User: A methionine on a strand, with two arginines on nearby loops, marks this site on a bacterial acyl-CoA thioesterase.

Target: MTDLEKAREFFGKDTYASETTGIVIEEVAEHYAVCSLAITAAHKNAYGGVMGGAIFTLADYTFAVASNFNSVQTVSVSSNISFIGAAKGTKLTARSSLIKDGRSTCLYSIEINDELGTKVAFVTINGMKLAR

Starting minibinder: QDFYSMSPKEKFEFLKQLMRERLEEEEEEDEDDEDDRAQLRQMLQQFQRALDEAEDEEDGEAFLANKAFAFN

Modelled complex:
Amino acid sequence: MTDLEKAREFFGKDTYASETTGIVIEEVAEHYAVCSLAITAAHKNAYGGVMGGAIFTLADYTFAVASNFNSVQTVSVSSNISFIGAAKGTKLTARSSLIKDGRSTCLYSIEINDELGTKVAFVTINGMKLAR
Amino acid sequence: QDFYSMSPKEKFEFLKQLMRERLEEEEEEDEDDEDDRAQLRQMLQQFQRALDEAEDEEDGEAFLANKAFAFN
């Protein structure tokens, strides 16, 4: 099985992210993940804006894949999300970047953009490794 | 007991204890170890603050559950 197939099989068990929210893993590599979310009416508030919770769920799932795939169990401890702009397109993409990999902790950023290039959110997540 | 089966309070206490244990290990004299240890100290301080605040809350378990929501 490819790494992507393995990641989809394992992290697909997070059904709130993979089924209810509908997040798809697009890429996976060591300390790296790209996930996407097709925007539907279910993701929008009564005023038509994409719910911040959906955007955060996309970021959190992307962190989980990037930090845990073929690695030690890692949990997020603190997350900060900055909502930059409203999505204009129909698909959100979250791309992780490893900022620091420590013996016990890690720090990732997740950039969320739509397919039109709109910058939607920027997230930082501090993780704690449960094993070494 | 695996981490995700723990109650919110148990998760906070487990992570707090793990951070303390990691900080009690012998220091290495390099920048990466210093950065990691600084992050652990910051996390430990925040966890102790959350546990202290929960003692002052009418429903401390609900308070911690809301903070533990982000543990993933």
């Amino acid at each position: 099985m490819t790494d992507l197939e393995k990641a989809r099989e394992f992290f697909g068990k997070d059904t709130y992210a993979s089924e209810t929210t509908g997040i798809v893993i697009e890429e996976v590599a060591e300390h790296y993940a790209v996930c996407s979310l097709a925007i539907t009416a279910a993701h929008k508030n009564a005023y038509g804006g994409v719910m911040g919770g959906a955007i955060f769920t996309l970021a959190d799932y992307t962190f989980a894949v990037a930090s845990n795939f073929n690695s030690v169990q890692t949990v997020s401890v603190s997350s900060n999300i900055s909502f930059i702009g409203a999505a204009k397109g129909t698909k959100l993409t979250a791309r992780s970047s490893l900022i620091k990999d420590g013996r016990s902790t890690c720090l990732y950023s997740i950039e969320i953009n739509d397919e039109l290039g709109t910058k939607v959110a920027f997230v930082t997540i501090n993780g704690m490794k449960l094993a070494r | 007991q695996d981490f995700y089966s723990m109650s919110p309070k148990e998760k906070f206490e487990f992570l707090k204890q793990l951070m303390r244990e990691r900080l009690e290990e012998e220091e290495e004299e390099d920048e990466d170890d210093e950065d990691d240890r600084a992050q652990l100290r910051q996390m430990l301080q925040q966890f102790q603050r959350a546990l202290d605040e929960a003692e002052d809350e009418e429903d401390g378990e609900a308070f911690l559950a809301n903070k533990a929501f982000a543990f993933n």

How do they meet?

Model: Every structure and effect here is a prediction, with no binding measurements behind it. Two binder helices cover the target's Met128, near Arg103 and Arg132, while the binder's tail meets target Ser76. Mutations are always in the binder, and residues numbered above 72 are always the target's.

User: What do Glu28 to Lys and Phe71 to Asn do?

Model: Glu28 grazes Arg103, and Phe71 rests on Val77. Predicted affinity is about the same, so the parent sequence stays. Lys28 has no lasting contact, and Asn71 lies against Ser76.

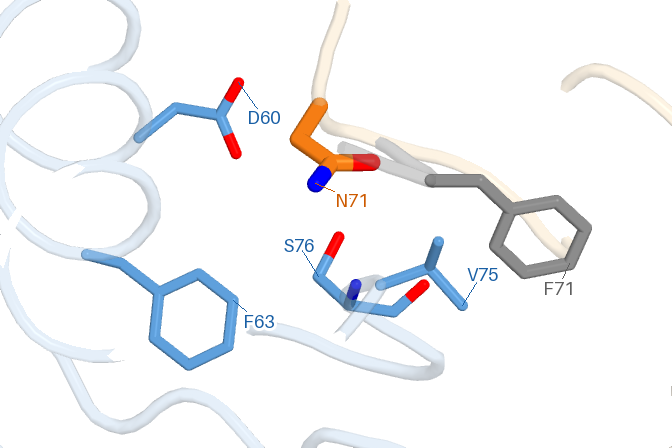
Phe71 to Asn near target Val75 and Ser76, superimposed, with the old side chain gray, the new orange and target residues blue. Here and below, any dashes link polar atoms that lie close in one sampled model; some don't hold up in repeat predictions, and the text doesn't count them.

User: And Asp36 to Asn, Phe47 to Met and Phe71 to Leu?

Model: Asp36, on the second helix, hydrogen-bonds to Ser104 and Thr105; both phenylalanines touch Val77. Predicted affinity is lower. Asn36 keeps those bonds, but Met47 and Leu71 only skim Val77, so lost packing or charge may be responsible.

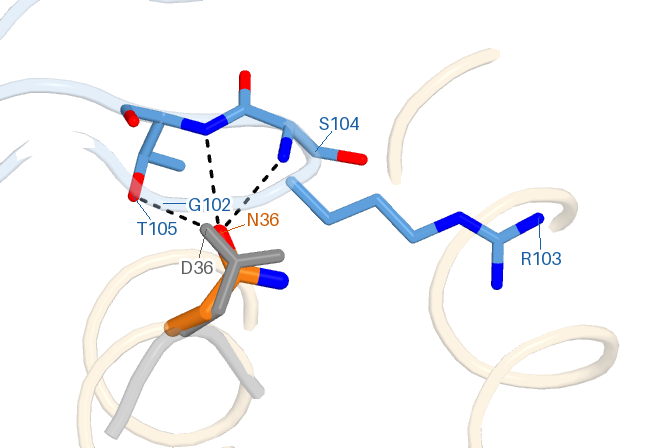
Asp36 to Asn beside target Ser104 and Thr105.

User: Glu25 to Trp, Asp36 to Glu and Leu40 to Tyr?

Model: Glu25 pairs with Arg132, while Asp36 and Leu40 meet Ser104 and Thr105. This set is expected to reduce affinity greatly. No reliable pose emerges; larger side chains may crowd that patch.

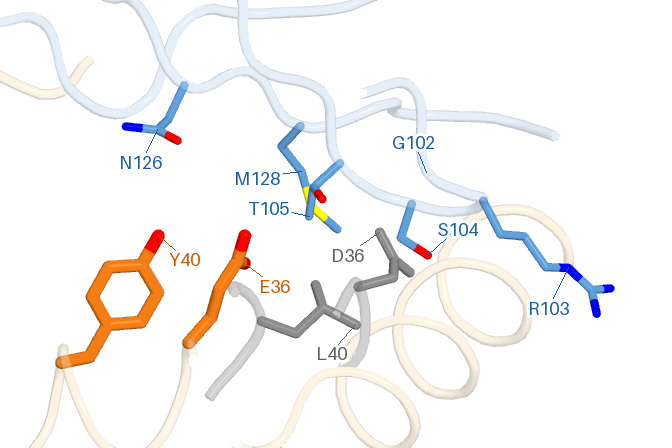
Asp36 to Glu and Leu40 to Tyr, overlaid on the parent pose near target Thr105 and Met128.

User: Arg22 to Val, Glu25 to Met and Leu40 to Ile?

Model: Arg22, on the first helix, hydrogen-bonds to Ser104 and the Lys129 backbone. Glu25 pairs with Arg132, and Leu40 touches Met128. Predicted affinity is far lower, with no dependable pose. Valine cannot supply arginine's bonds, one possible cause.

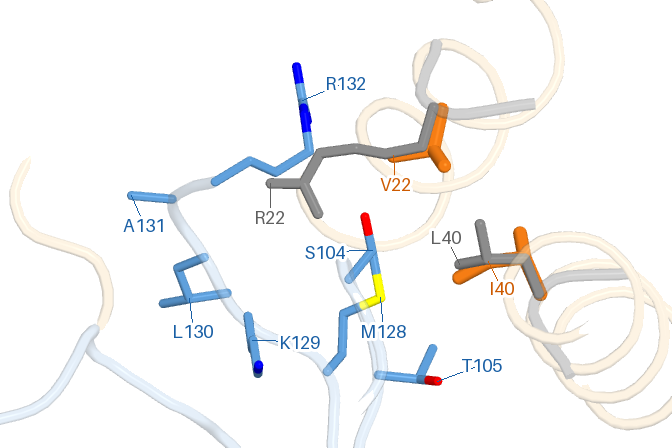
Arg22 to Val and Leu40 to Ile around target Ser104 and Met128.

User: What about Tyr4 to Val, Glu25 to Asp and Phe47 to Tyr?

Model: The originals contact Val75, Arg132 and Val77, respectively. The mutant has lower predicted affinity. Asp25 and Tyr47 keep their partners, but Val4 leaves Val75 and the tail loses a backbone bond to Ser76, perhaps loosening both ends.

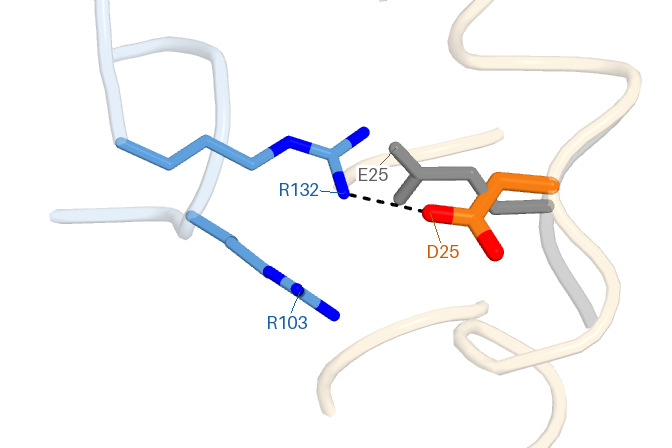
Glu25 to Asp with target Arg103 and Arg132.

User: Arg22 to Ser with Asp36 to Ser?

Model: Both hydrogen-bond to target backbone, Arg22 at Lys129 and Asp36 at Ser104 and Thr105. The pair is expected to reduce affinity sharply. Placement is uncertain; serine may be too short to bridge these gaps.

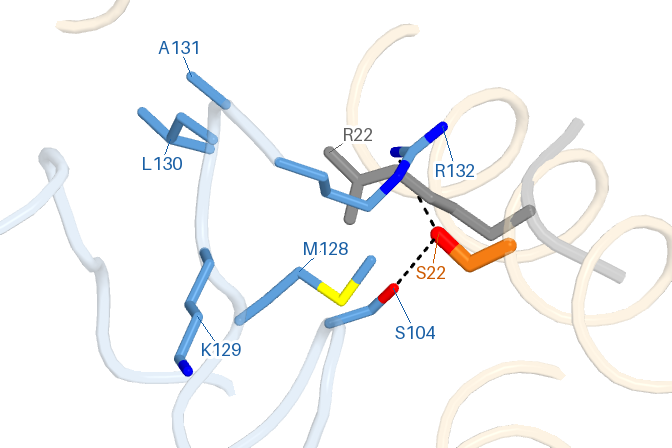
Arg22 to Ser near target Ser104 and Lys129.

User: Tyr4 to His, Arg22 to Phe and Met43 to Ile?

Model: Tyr4 touches Val75, Arg22 bonds to Ser104 and Lys129, and Met43 spans Val77 and Thr105. Predicted affinity is much lower, without a trustworthy pose. Phenylalanine's lack of a polar tip may contribute.

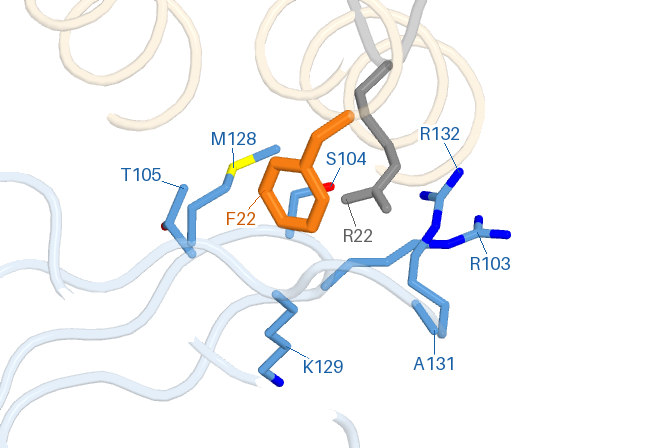
Arg22 to Phe, overlaid on the parent pose near target Met128 and Lys129.

User: Arg22 to Tyr, Glu26 to Asp and Ala70 to Val?

Model: Arg22 sits near the similarly charged Arg132, Glu26 has no steady partner, and Ala70's backbone bonds to Ser76. These mutations are expected to enhance affinity, and the mutant becomes the parent sequence. Tyr22 lies against Met128 and hydrogen-bonds to the backbone of Lys129, Leu130 and Ala131. Asp26 forms salt bridges with Arg103 and Arg132, and Val70 keeps the backbone bond. Trading repulsion for attraction probably helps, though no mutation is isolated.

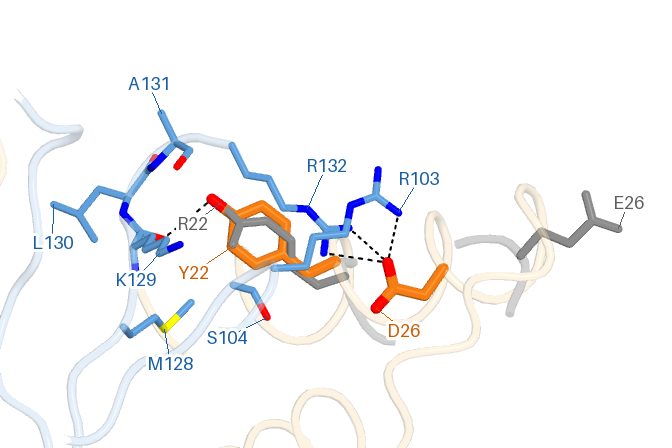
Arg22 to Tyr and Glu26 to Asp among target Arg103, Met128 and Arg132.

User: How about Glu29 to Asp and Glu31 to Tyr?

Model: Both glutamates pair with Arg103. Predicted affinity is essentially unchanged, and the parent sequence stays. Asp29 keeps its salt bridge, while Tyr31 bonds to Arg103's backbone, possibly offsetting the lost charge.

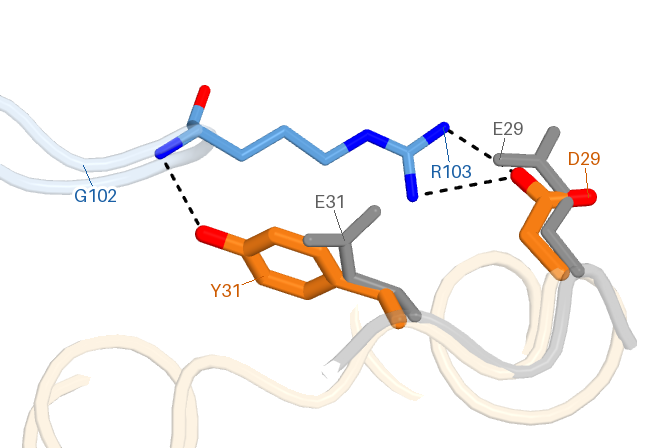
Glu29 to Asp and Glu31 to Tyr beside target Gly102 and Arg103.

User: Asp26 to Gln and Asn72 to Ser?

Model: Asp26 bridges Arg103 and Arg132; Asn72 bonds to the target's Asp60 and Ser76. Here predicted affinity is lower. Ser72 retains both partners, but neutral Gln26 only brushes Arg103, pointing to the lost salt bridges.

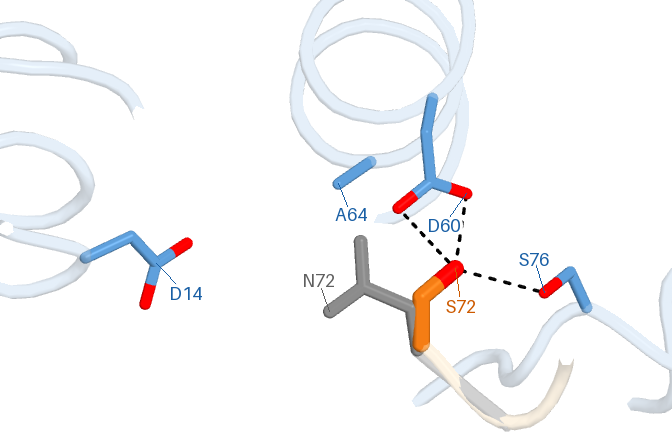
Asn72 to Ser with target Asp60 and Ser76.

User: Asp26 to Glu and Asp35 to Asn?

Model: Asp26 holds both target arginines, and Asp35 grazes Lys100. The change is expected to reduce affinity. Asn35 has no stable contact, and Glu26 loses both bridges despite its charge, suggesting that length matters too.

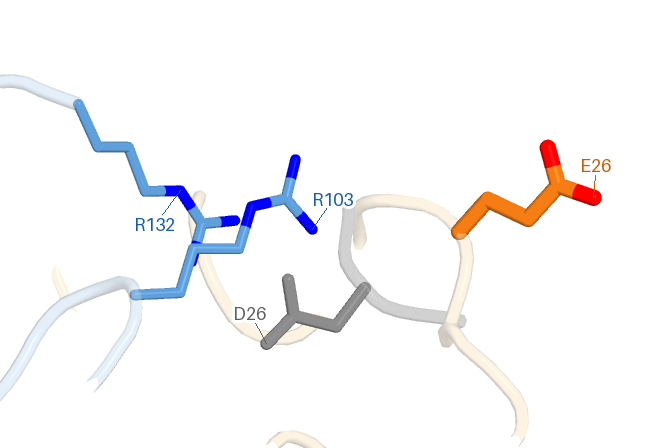
Asp26 to Glu near target Arg103 and Arg132.

User: Leu18 to His and Phe71 to Gln?

Model: Leu18 nestles against Met128 and Leu130, while Phe71 now just brushes Ser76. Predicted affinity is far lower, and the pose is unresolved. Polar histidine probably suits that hydrophobic patch poorly.

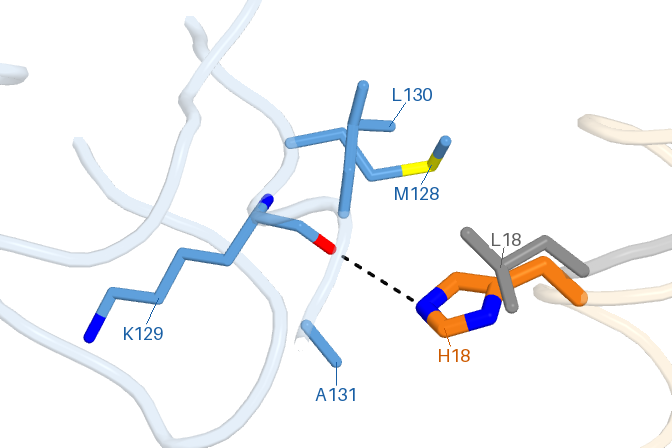
Leu18 to His beside target Met128 and Leu130.

User: What of Tyr4 to His with Met19 to Ala?

Model: Tyr4 now skims Gln73 through Val75, and Met19, on the first helix, rests on Met128. Predicted affinity is higher, making this the parent sequence. His4 and Ala19 touch the target only lightly, but the binder's Leu40, Met43 and Phe47 gain contact with Met128. The smaller alanine may let the second helix settle closer, although His4 could contribute.

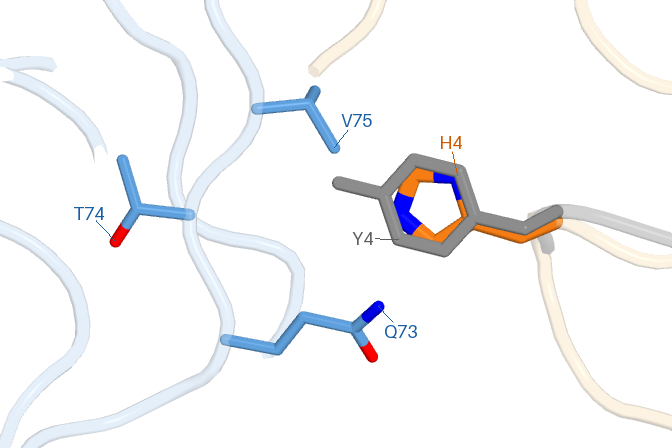
Tyr4 to His near target Gln73, Thr74 and Val75.

User: Tyr22 to His and Met43 to His?

Model: Tyr22 bonds to the backbone from Lys129 to Ala131, and Met43 fits among Val77, Thr105 and Met128. Replacing them is expected to reduce affinity greatly, leaving no credible pose. Histidine may lack tyrosine's reach and methionine's flexible, nonpolar fit.

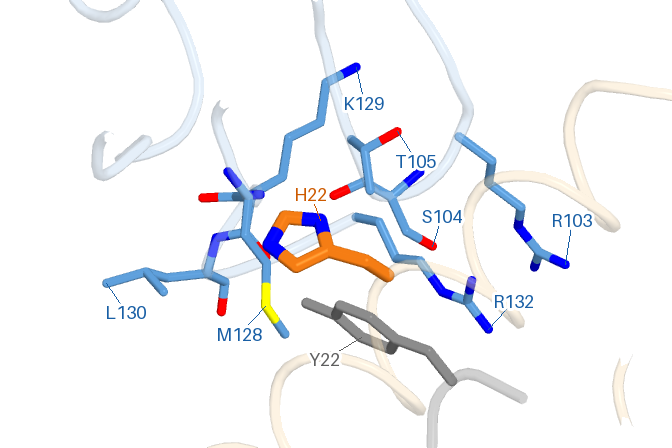
Tyr22 to His, overlaid on the parent pose near target Lys129 and Arg132.

User: Phe14 to Gln and Leu15 to Gln?

Model: Both lightly touch Leu130, and Leu15 also grazes Val75 and Met128. Predicted affinity is much lower, with placement uncertain. Such faint contacts do not explain this; the pair may support the binder's own fold.

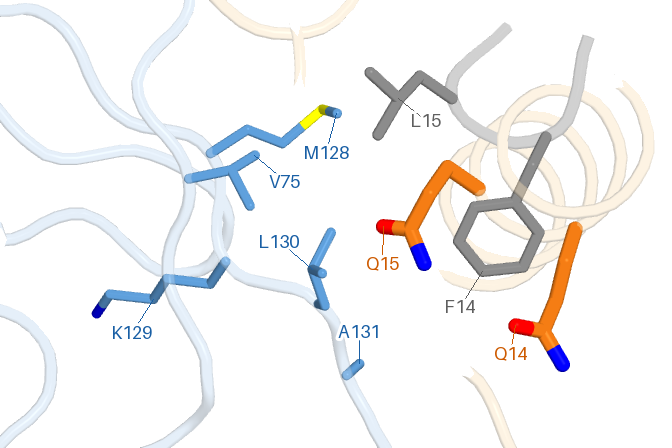
Phe14 to Gln and Leu15 to Gln near target Val75 and Leu130.

User: Ala19 to Asp, Glu31 to Pro and Leu40 to Lys?

Model: Ala19 borders Met128, Glu31 pairs with Arg103, and Leu40 covers Ser104, Thr105 and Met128. These mutations are expected to reduce affinity steeply. No convincing pose appears, plausibly because burying charges beside Met128 is costly.

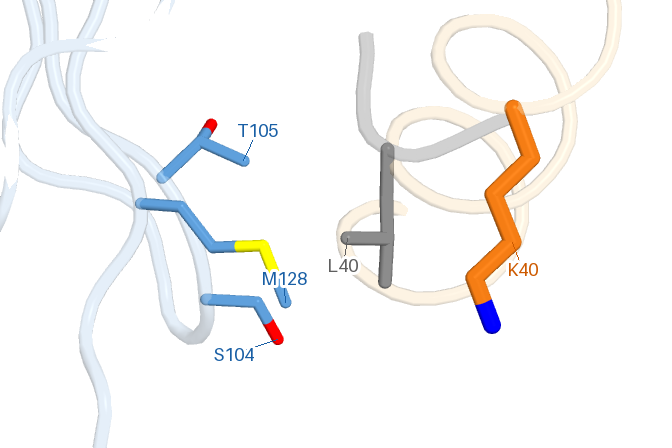
Leu40 to Lys, overlaid on the parent pose near target Thr105 and Met128.

User: Phe3 to Tyr, Asp36 to Pro and Phe47 to Met?

Model: Phe3 touches Val75 and Leu130, Asp36 bonds to Ser104 and Thr105, and Phe47 meets Val77 and Met128. Predicted affinity is far lower, with no settled pose. Proline cannot make aspartate's bonds and may distort the helix.

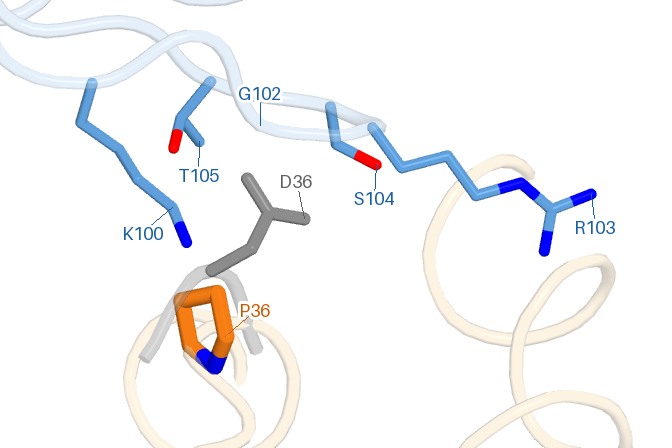
Asp36 to Pro, overlaid on the parent pose near target Ser104 and Thr105.

User: Which design comes out best?

Model: It carries Tyr4 to His, Met19 to Ala, Arg22 to Tyr, Glu26 to Asp and Ala70 to Val. Its interface is modelled with confidence, and its predicted affinity is far higher than the starting design's.

Final sequence: QDFHSMSPKEKFEFLKQLAREYLEEDEEEDEDDEDDRAQLRQMLQQFQRALDEAEDEEDGEAFLANKAFVFN

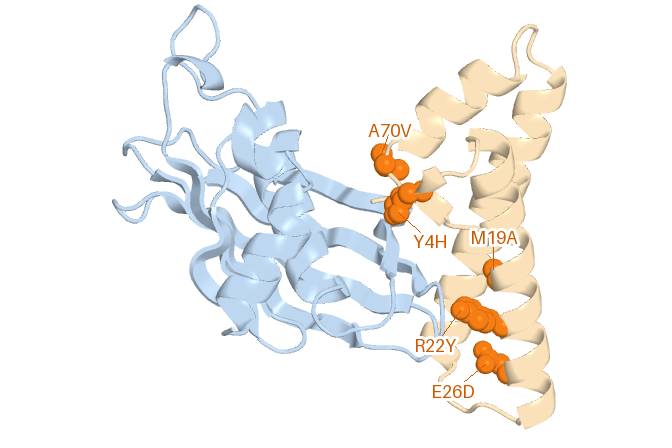
The final complex, with the target pale blue, the binder pale orange and mutated side chains as orange spheres.

User: What does this target want from a binder?

Model: Mutations come in groups, so individual roles are inferred. The predictions favor hydrophobic cover over the target's Val75, Val77, Met128 and Leu130, supplied by the binder's Phe3, Leu18, Leu40, Met43 and Phe47, with a small residue at 19.

Around that patch, they favor tyrosine at 22 to reach target backbone, aspartate at 26 between Arg103 and Arg132, and aspartate at 36 against Ser104 and Thr105. Nearby acidic residues complement the target's positive charges, while the tail's backbone bonds to Ser76.

They argue against polar or charged replacements in the hydrophobic patch or at 14 and 15, short or wholly nonpolar side chains at 22, and longer or neutral ones at 26.